Interviewer: What surface does this nanobody cover on peptide methionine sulfoxide reductase from Alphaproteobacteria?

The target sequence is: MSVKSPTAFEEALAQLNDGHQEGDFNGRRWGATVHRSKDGRRVWLLAEQLGGREIVSFNLYRTNDSGSVLMPCEMSSEKVVEFVLHFRPDA

The starting nanobody is: QLQLQESGPGLVKPSETLSLTCTVSGGSISSGGYSWGWIRQPPGKGLEWIGHINHRGSTNYNPSLENRVTISVDTSKNQFSLKLSSVTAADTAVYYCARGTGYLPVFGDEEYRGQGTLVTVSS

Predicted structure:
């Protein structure tokens, strides 16, 4: 996976609220649930296409050196990154 | 044609230390530019990142496990290892070694991980 702007990914993820939200991705309706751990060192996302079968799921872990690790849940990192960058939650 | 192969005991008693080795072929740990990591999948659950190490021995660990995890590298044998201490039944999982790349390391891609080894913690 080639992530050309990790700052863009993390900035987009930070704009998503904790809890469940609905929005648009690639012309389809999606629901997305975001959970952030109390210590801020883990973010979990699960998104599901409404009326379909597609999902996006991953963990993001903060590391000791102020970096991060992306762990897609049995899917490509490209799929996860595209979703986070382009999902448009409802206002 | 990078290949990673896990080895180690498949059964560990509670309170003991789980110990696994990953042997790397088709690539060299010493050349740098990659992170060498361990992930696991408990039965019926998703993949969990355990930690990773670079060719110089610098480590990063999952905060939920960091008090119990040691990852080491031996570049002369082209191997890296996992020790997870004080195991319980919750540590039963399929363990994979994996290579991560890039500015934001990713350890989930099948092309860059081993086939996995089941480790069962049982009294």
């Amino acid at each position: 996976m080639s992530v050309k702007s990790p700052t863009a990914f993390e900035e987009a993820l930070a704009q998503l609220n904790d809890g469940h939200q609905e929005g648009d991705f690639n012309g389809r309706r999606w629901g997305a649930t975001v959970h952030r751990s109390k210590d801020g060192r883990r973010v979990w996302l699960l998104a599901e296409q409404l009326g379909g079968r597609e999902i996006v799921s991953f963990n993001l872990y903060r590391t000791n050196d102020s970096g991060s690790v992306l762990m897609p849940c049995e899917m490509s990192s490209e799929k996860v990154v595209e979703f986070v960058l382009h999902f448009r939650p409802d206002a | 044609q990078l290949q990673l192969q896990e080895s180690g005991p498949g059964l560990v008693k509670p309170s003991e230390t789980l110990s696994l080795t990953c042997t790397v072929s088709g690539g060299s740990i010493s050349s740098g530019g990659y992170s060498w990591g361990w992930i696991r999948q408990p039965p019926g659950k998703g993949l969990e990142w355990i930690g990773h190490i670079n060719h110089r021995g610098s480590t990063n660990y999952n905060p939920s496990l960091e008090n119990r995890v040691t990852i080491s590298v031996d570049t002369s044998k082209n191997q890296f290892s996992l020790k997870l201490s004080s195991v319980t039944a919750a540590d039963t999982a399929v363990y994979y070694c994996a290579r991560g790349t890039g500015y934001l390391p990713v350890f989930g891609d099948e092309e860059y991980r081993g086939q996995g080894t089941l480790v069962t913690v049982s009294s």

Designer: Mainly a patch of strands and their neighboring loops. Framework W49 lies against target Y61, T63, V69 and M71, while the CDR3 loop runs along target S68 to P72. Numbering is sequential along each chain, not by an antibody scheme. All structures and binding effects here are computed, not measured.

Interviewer: With the starting design as the reference, what do L104K and V106T do?

Designer: The modelled interaction gets weaker. In CDR3, L104 touches target F9, S68, V69 and L70, and V106 touches target L70, P72 and S77. The mutant cannot be placed reliably, but added charge and polarity plausibly suit this largely nonpolar patch poorly.

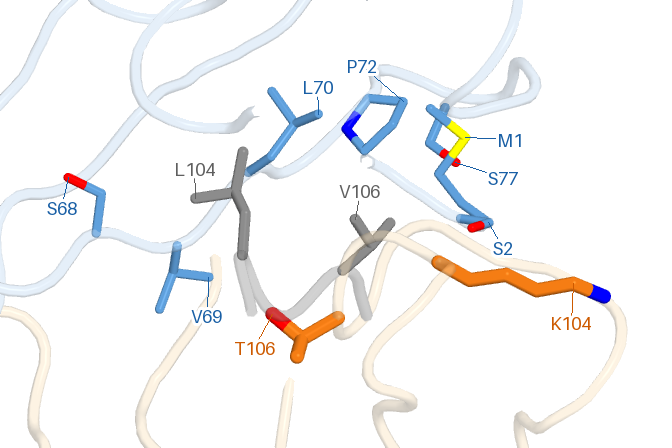
L104K and V106T overlaid on the reference pose near target L70 and P72, with old side chains gray, new ones orange and target residues blue. The close-ups each come from a single predicted structure, whose polar contacts are dashed; the description keeps to bonds found in a majority of the models.

Interviewer: What about T101W?

Designer: It is computed to be unfavorable. T101 in CDR3 only grazes target M1. Tryptophan may be too bulky, though the mutant's position is too uncertain to tell.

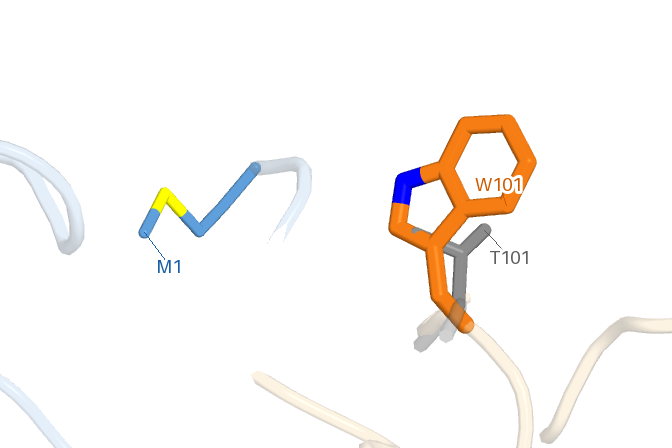
T101W overlaid on the reference pose beside target M1.

Interviewer: And N60D with L104G?

Designer: They weaken the modelled interaction. N60 in CDR2 rests on target T63 and hydrogen-bonds to target N64 and D65. Aspartate might repel that acidic neighbor, while glycine removes leucine's packing surface. There is no dependable pose, and either replacement could be responsible.

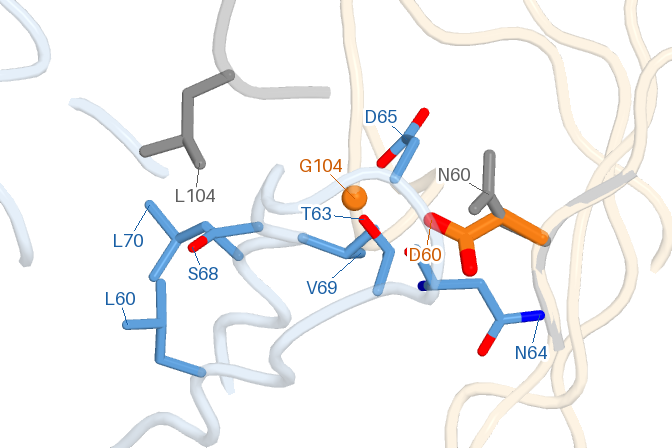
N60D and L104G overlaid on the reference pose near target D65 and L70.

Interviewer: How does V106D fare?

Designer: This replacement is computed to be unfavorable, with no reliable pose. Putting a charge where valine meets target L70 and P72 probably costs hydration without offering a partner.

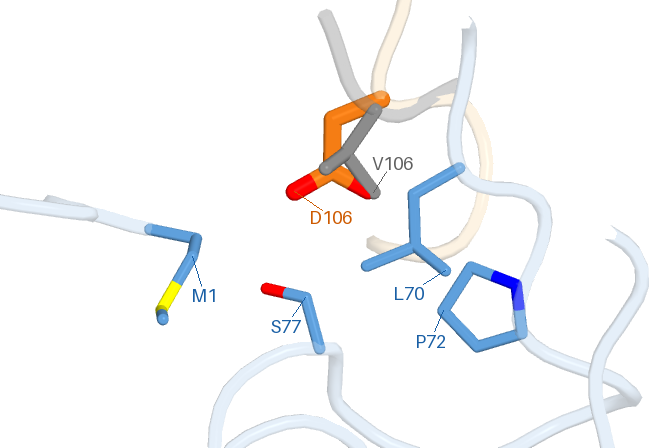
V106D overlaid on the reference pose near target L70, P72 and S77.

Interviewer: What happens with L104Y and P105A?

Designer: The modelled interaction is about the same. Tyrosine keeps target F9 and S68 but trades V69 and L70 for E10. The backbone hydrogen bond from binder position 105 moves from target L70 to S68. These exchanges may balance out, and the reference stays.

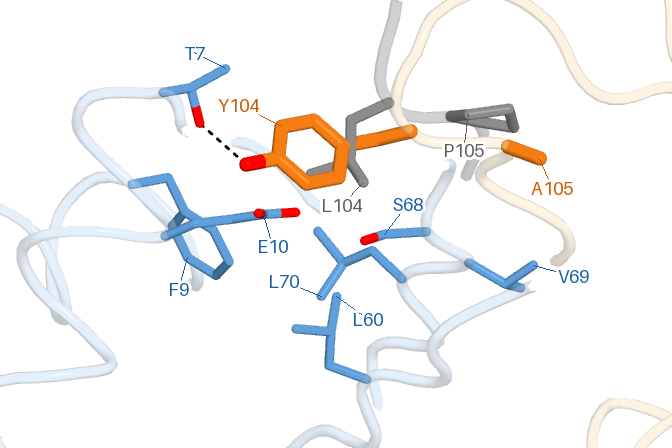
L104Y and P105A near target F9, E10, S68 and L70.

Interviewer: And P105Y alone?

Designer: It is computed to be roughly neutral and is not kept. Unlike proline, tyrosine has a backbone NH to donate. It bonds to the backbones of both target S68 and L70 and touches V69, yet these extra contacts bring no evident gain.

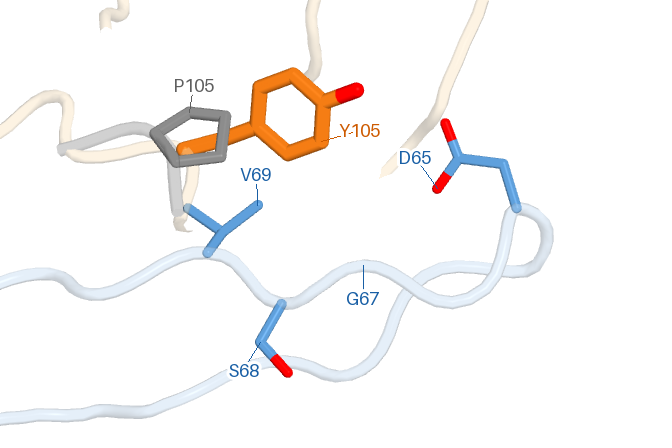
P105Y beside target S68 and V69.

Interviewer: What comes of Y103V with L104I?

Designer: The modelled interaction gets much stronger, and this mutant becomes the reference. V103 settles against target P6, which tyrosine only brushed. I104 retains target S68, V69 and L70, exchanges F9 for V3, P6 and E10, and bonds to the V3 backbone. Binder T101 and V106 gain backbone bonds to target M1. Together, the two beta-branched side chains may let the target's N-terminus lie along CDR3.

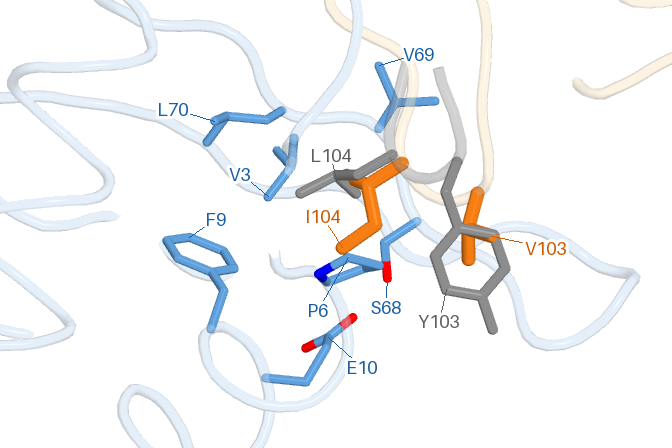
Y103V and L104I near target V3, P6 and E10.

Interviewer: How about N60R and P105V?

Designer: The pair is computed to be unfavorable. R60 forms a salt bridge with target D65 but drops the bond to N64, and V105 adds a backbone bond to target S68. Meanwhile, binder T101 and I104 lose their backbone bonds to target M1 and V3, which may outweigh the gains.

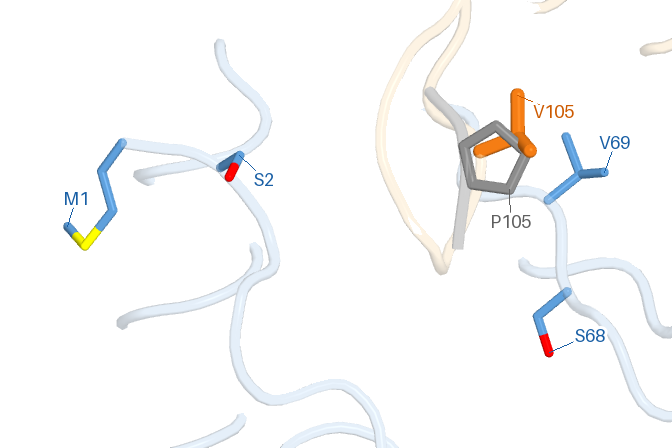
P105V near target M1, S2, S68 and V69.

Interviewer: What do H52T and I104N do?

Designer: They make the modelled interaction much weaker. H52 in CDR2 skims target T63 and V69, whereas threonine makes no lasting contact. N104 hydrogen-bonds to target S68 in place of isoleucine's broad packing. The binder shifts, losing backbone bonds to target M1 and V3. Lost nonpolar contact is a likely cause, though neither replacement is isolated.

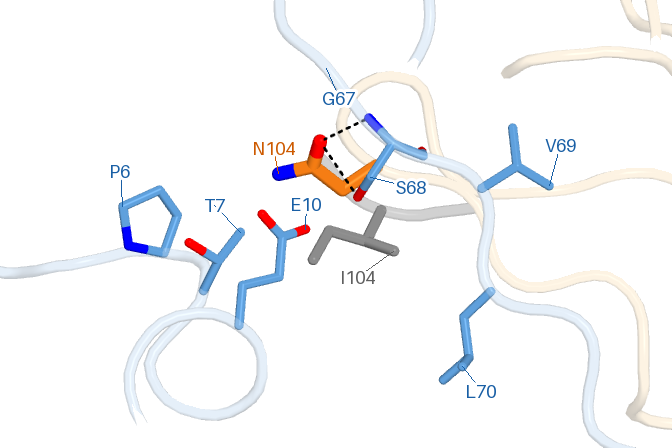
I104N near target P6, E10 and S68.

Interviewer: And V103S with I104S?

Designer: The modelled interaction weakens. Neither serine holds a contact, so their positions no longer grip target V3 and P6, and backbone bonds to target M1 disappear too. Serine seems too small and polar for this patch.

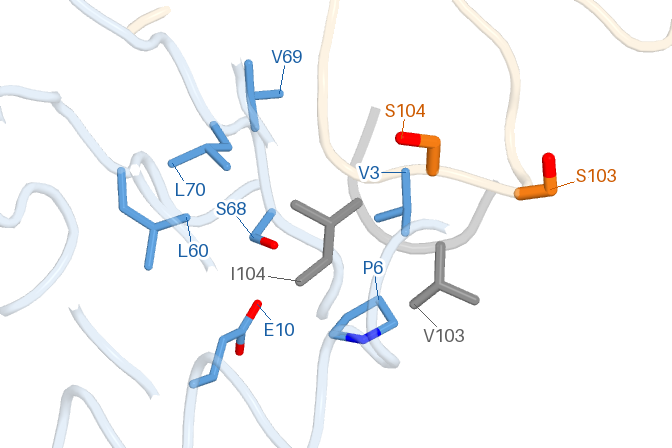
V103S and I104S near target V3, P6 and E10.

Interviewer: What about T101G and G108S?

Designer: They are computed to be favorable, giving a new reference. G101 keeps the backbone bond to target M1 without threonine's packing. S108, also in CDR3, lightly touches target P72 as well as M71, which glycine already grazed. Such small contact changes do not explain the gain.

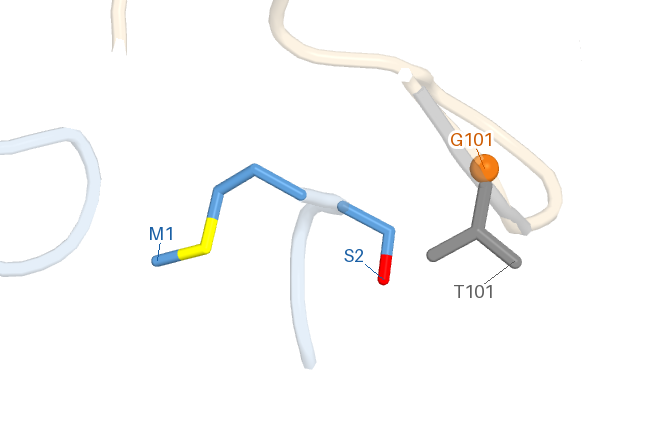
T101G beside target M1 and S2.

Interviewer: How do N54D and G102D compare?

Designer: The modelled interaction hardly changes, so neither is kept. Position 54 in CDR2 has no stable contact either way. D102 and binder V103 gain hydrogen bonds to target S2, perhaps offset by losses elsewhere, including binder I104's contact with target L70.

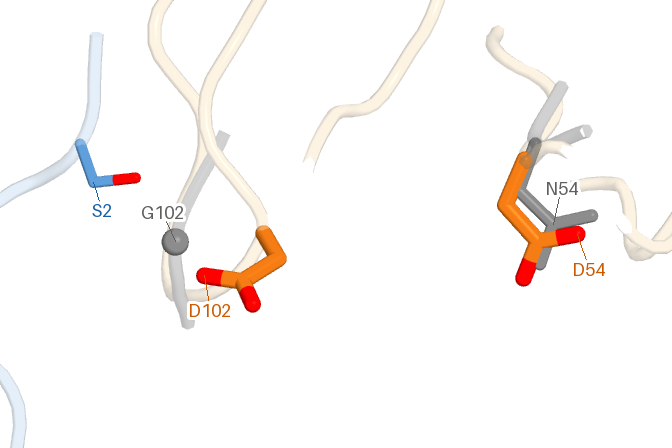
N54D and G102D, shown with target S2.

Interviewer: And P105I?

Designer: The modelled interaction strengthens, making this mutant the reference. I105 keeps the backbone bond to target L70, adds one to S68 and lies against V69. Binder V103 also bonds to the target S68 backbone, although a few other contacts go. Tyrosine made the same contacts at 105 without benefit in the starting design, so a free backbone NH seems insufficient. Isoleucine's shape or the remodelled loop may matter.

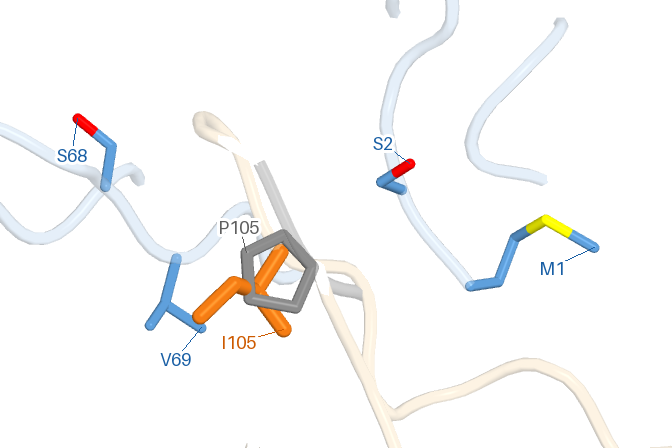
P105I near target S68 and V69.

Interviewer: What follows from G102H and I104Y?

Designer: They are computed to be strongly unfavorable. H102 loses glycine's faint touch on target S2. Y104 hydrogen-bonds to target P6 and E10 but gives up V3 and F9, and backbone bonds to target M1 vanish. Tyrosine was tolerated in an earlier pair, so its bulk may matter only once the target's N-terminus lies close. Histidine could also contribute.

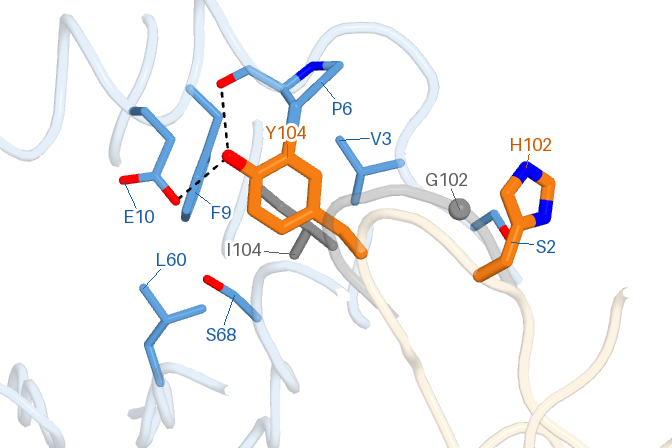
G102H and I104Y near target S2, V3, P6 and E10.

Interviewer: What about F107I with D109F?

Designer: The modelled interaction gets far weaker. In the reference CDR3, F107 sits on target V69 and D109 on target M1. In the mutant the binder moves, with F109 taking over target V69 and I107 bonding to the target backbone at S68 and L70. Binder G101 loses its bond to target M1, suggesting that the loop has slid into a poorer alignment.

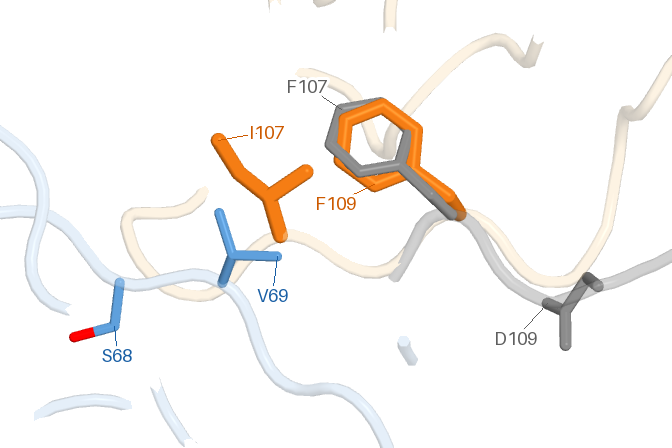
F107I and D109F near target S68 and V69, with the old binder overlaid on the new pose.

Interviewer: And H52F?

Designer: It is computed to be unfavorable. Phenylalanine presses on target T63 and V69, which histidine only skims, but binder G101 loses its bond to target M1, and CDR3 loses packing on target S2 and S68. The larger ring may nudge that loop out of place.

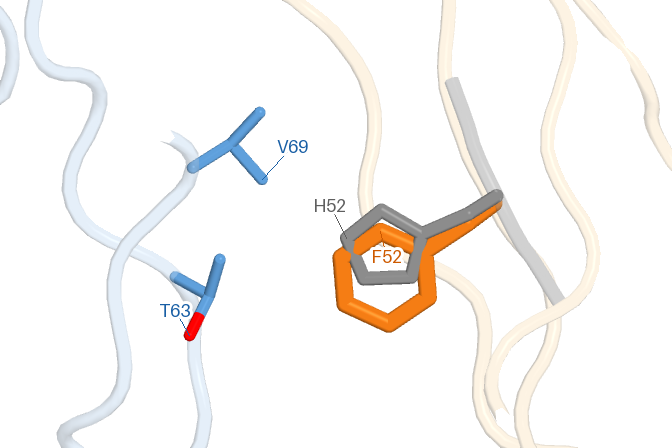
H52F beside target T63 and V69.

Interviewer: What does S108G do?

Designer: The modelled interaction becomes much weaker. Serine's slight contact with target P72 goes, as do bonds from binder N60 to target N64 and binder G101 to target M1. This lone reversion indicates that serine matters here despite touching so little, possibly because glycine leaves the loop too flexible.

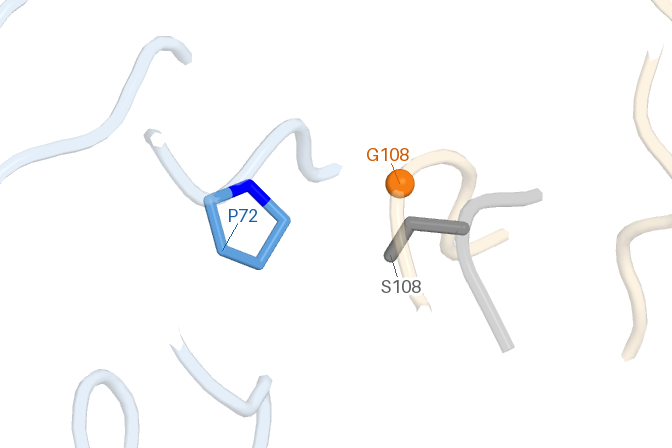
S108G beside target P72.

Interviewer: How about S108Q with Y112P?

Designer: The pair is computed to be about neutral, and the reference stands. Q108 brushes target L70, M71, P72 and M75, while P112 in CDR3 gives up tyrosine's contact with target M1. New bonds from binder D109 to target S77 and binder E111 to target M1 may compensate for lost backbone bonds to target M1 and V3.

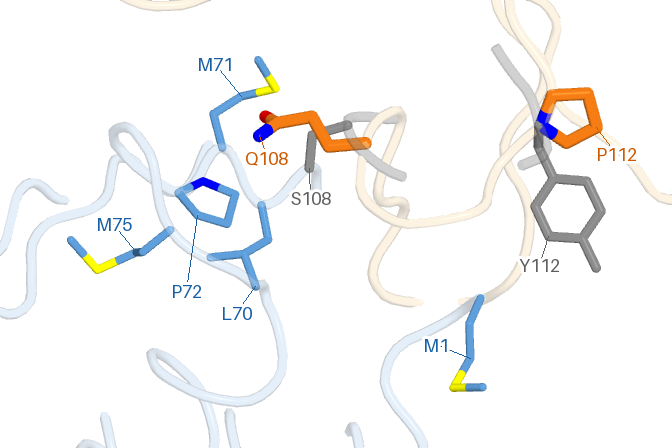
S108Q and Y112P near target M1, P72 and M75.

Interviewer: Which design is best overall?

Designer: The one carrying T101G, Y103V, L104I, P105I and G108S. Its modelled interaction is much stronger than the starting design's, and its interface is predicted with confidence.

Its sequence is: QLQLQESGPGLVKPSETLSLTCTVSGGSISSGGYSWGWIRQPPGKGLEWIGHINHRGSTNYNPSLENRVTISVDTSKNQFSLKLSSVTAADTAVYYCARGGGVIIVFSDEEYRGQGTLVTVSS

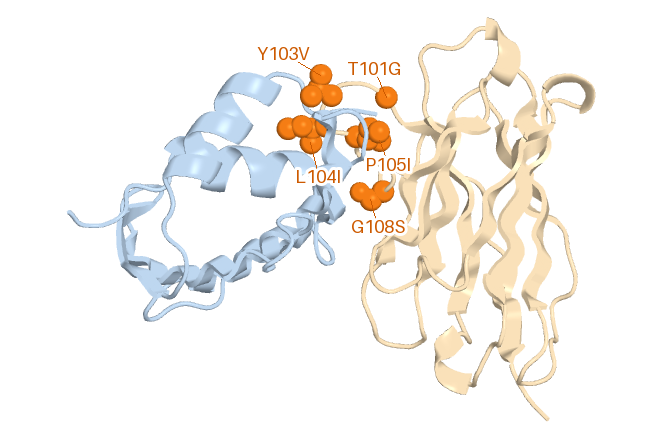
The final complex, with the target pale blue, the binder pale orange and side chains that differ from the start as orange spheres.

Interviewer: So what does this target want from a binder?

Designer: The predictions favor a CDR3 whose backbone bonds to both the target's N-terminus, at M1 and V3, and its strand, at S68 and L70. Nonpolar, beta-branched residues carry this contact: binder V103, I104, I105 and V106. They are flanked by a small residue at 101, F107 on target V69, and serine rather than glycine at 108, where glutamine also appears tolerable. Outside that loop, binder W49 covers target Y61, V69 and M71, binder N60 bonds to target N64, and binder E66 pairs with target R41.

The predictions disfavor charge at binder position 106, bulky aromatics at 52 and 101, and mutants that put lysine, asparagine, serine or glycine at 104. New contacts tend to bring no predicted gain when they cost backbone bonds to the target's N-terminus.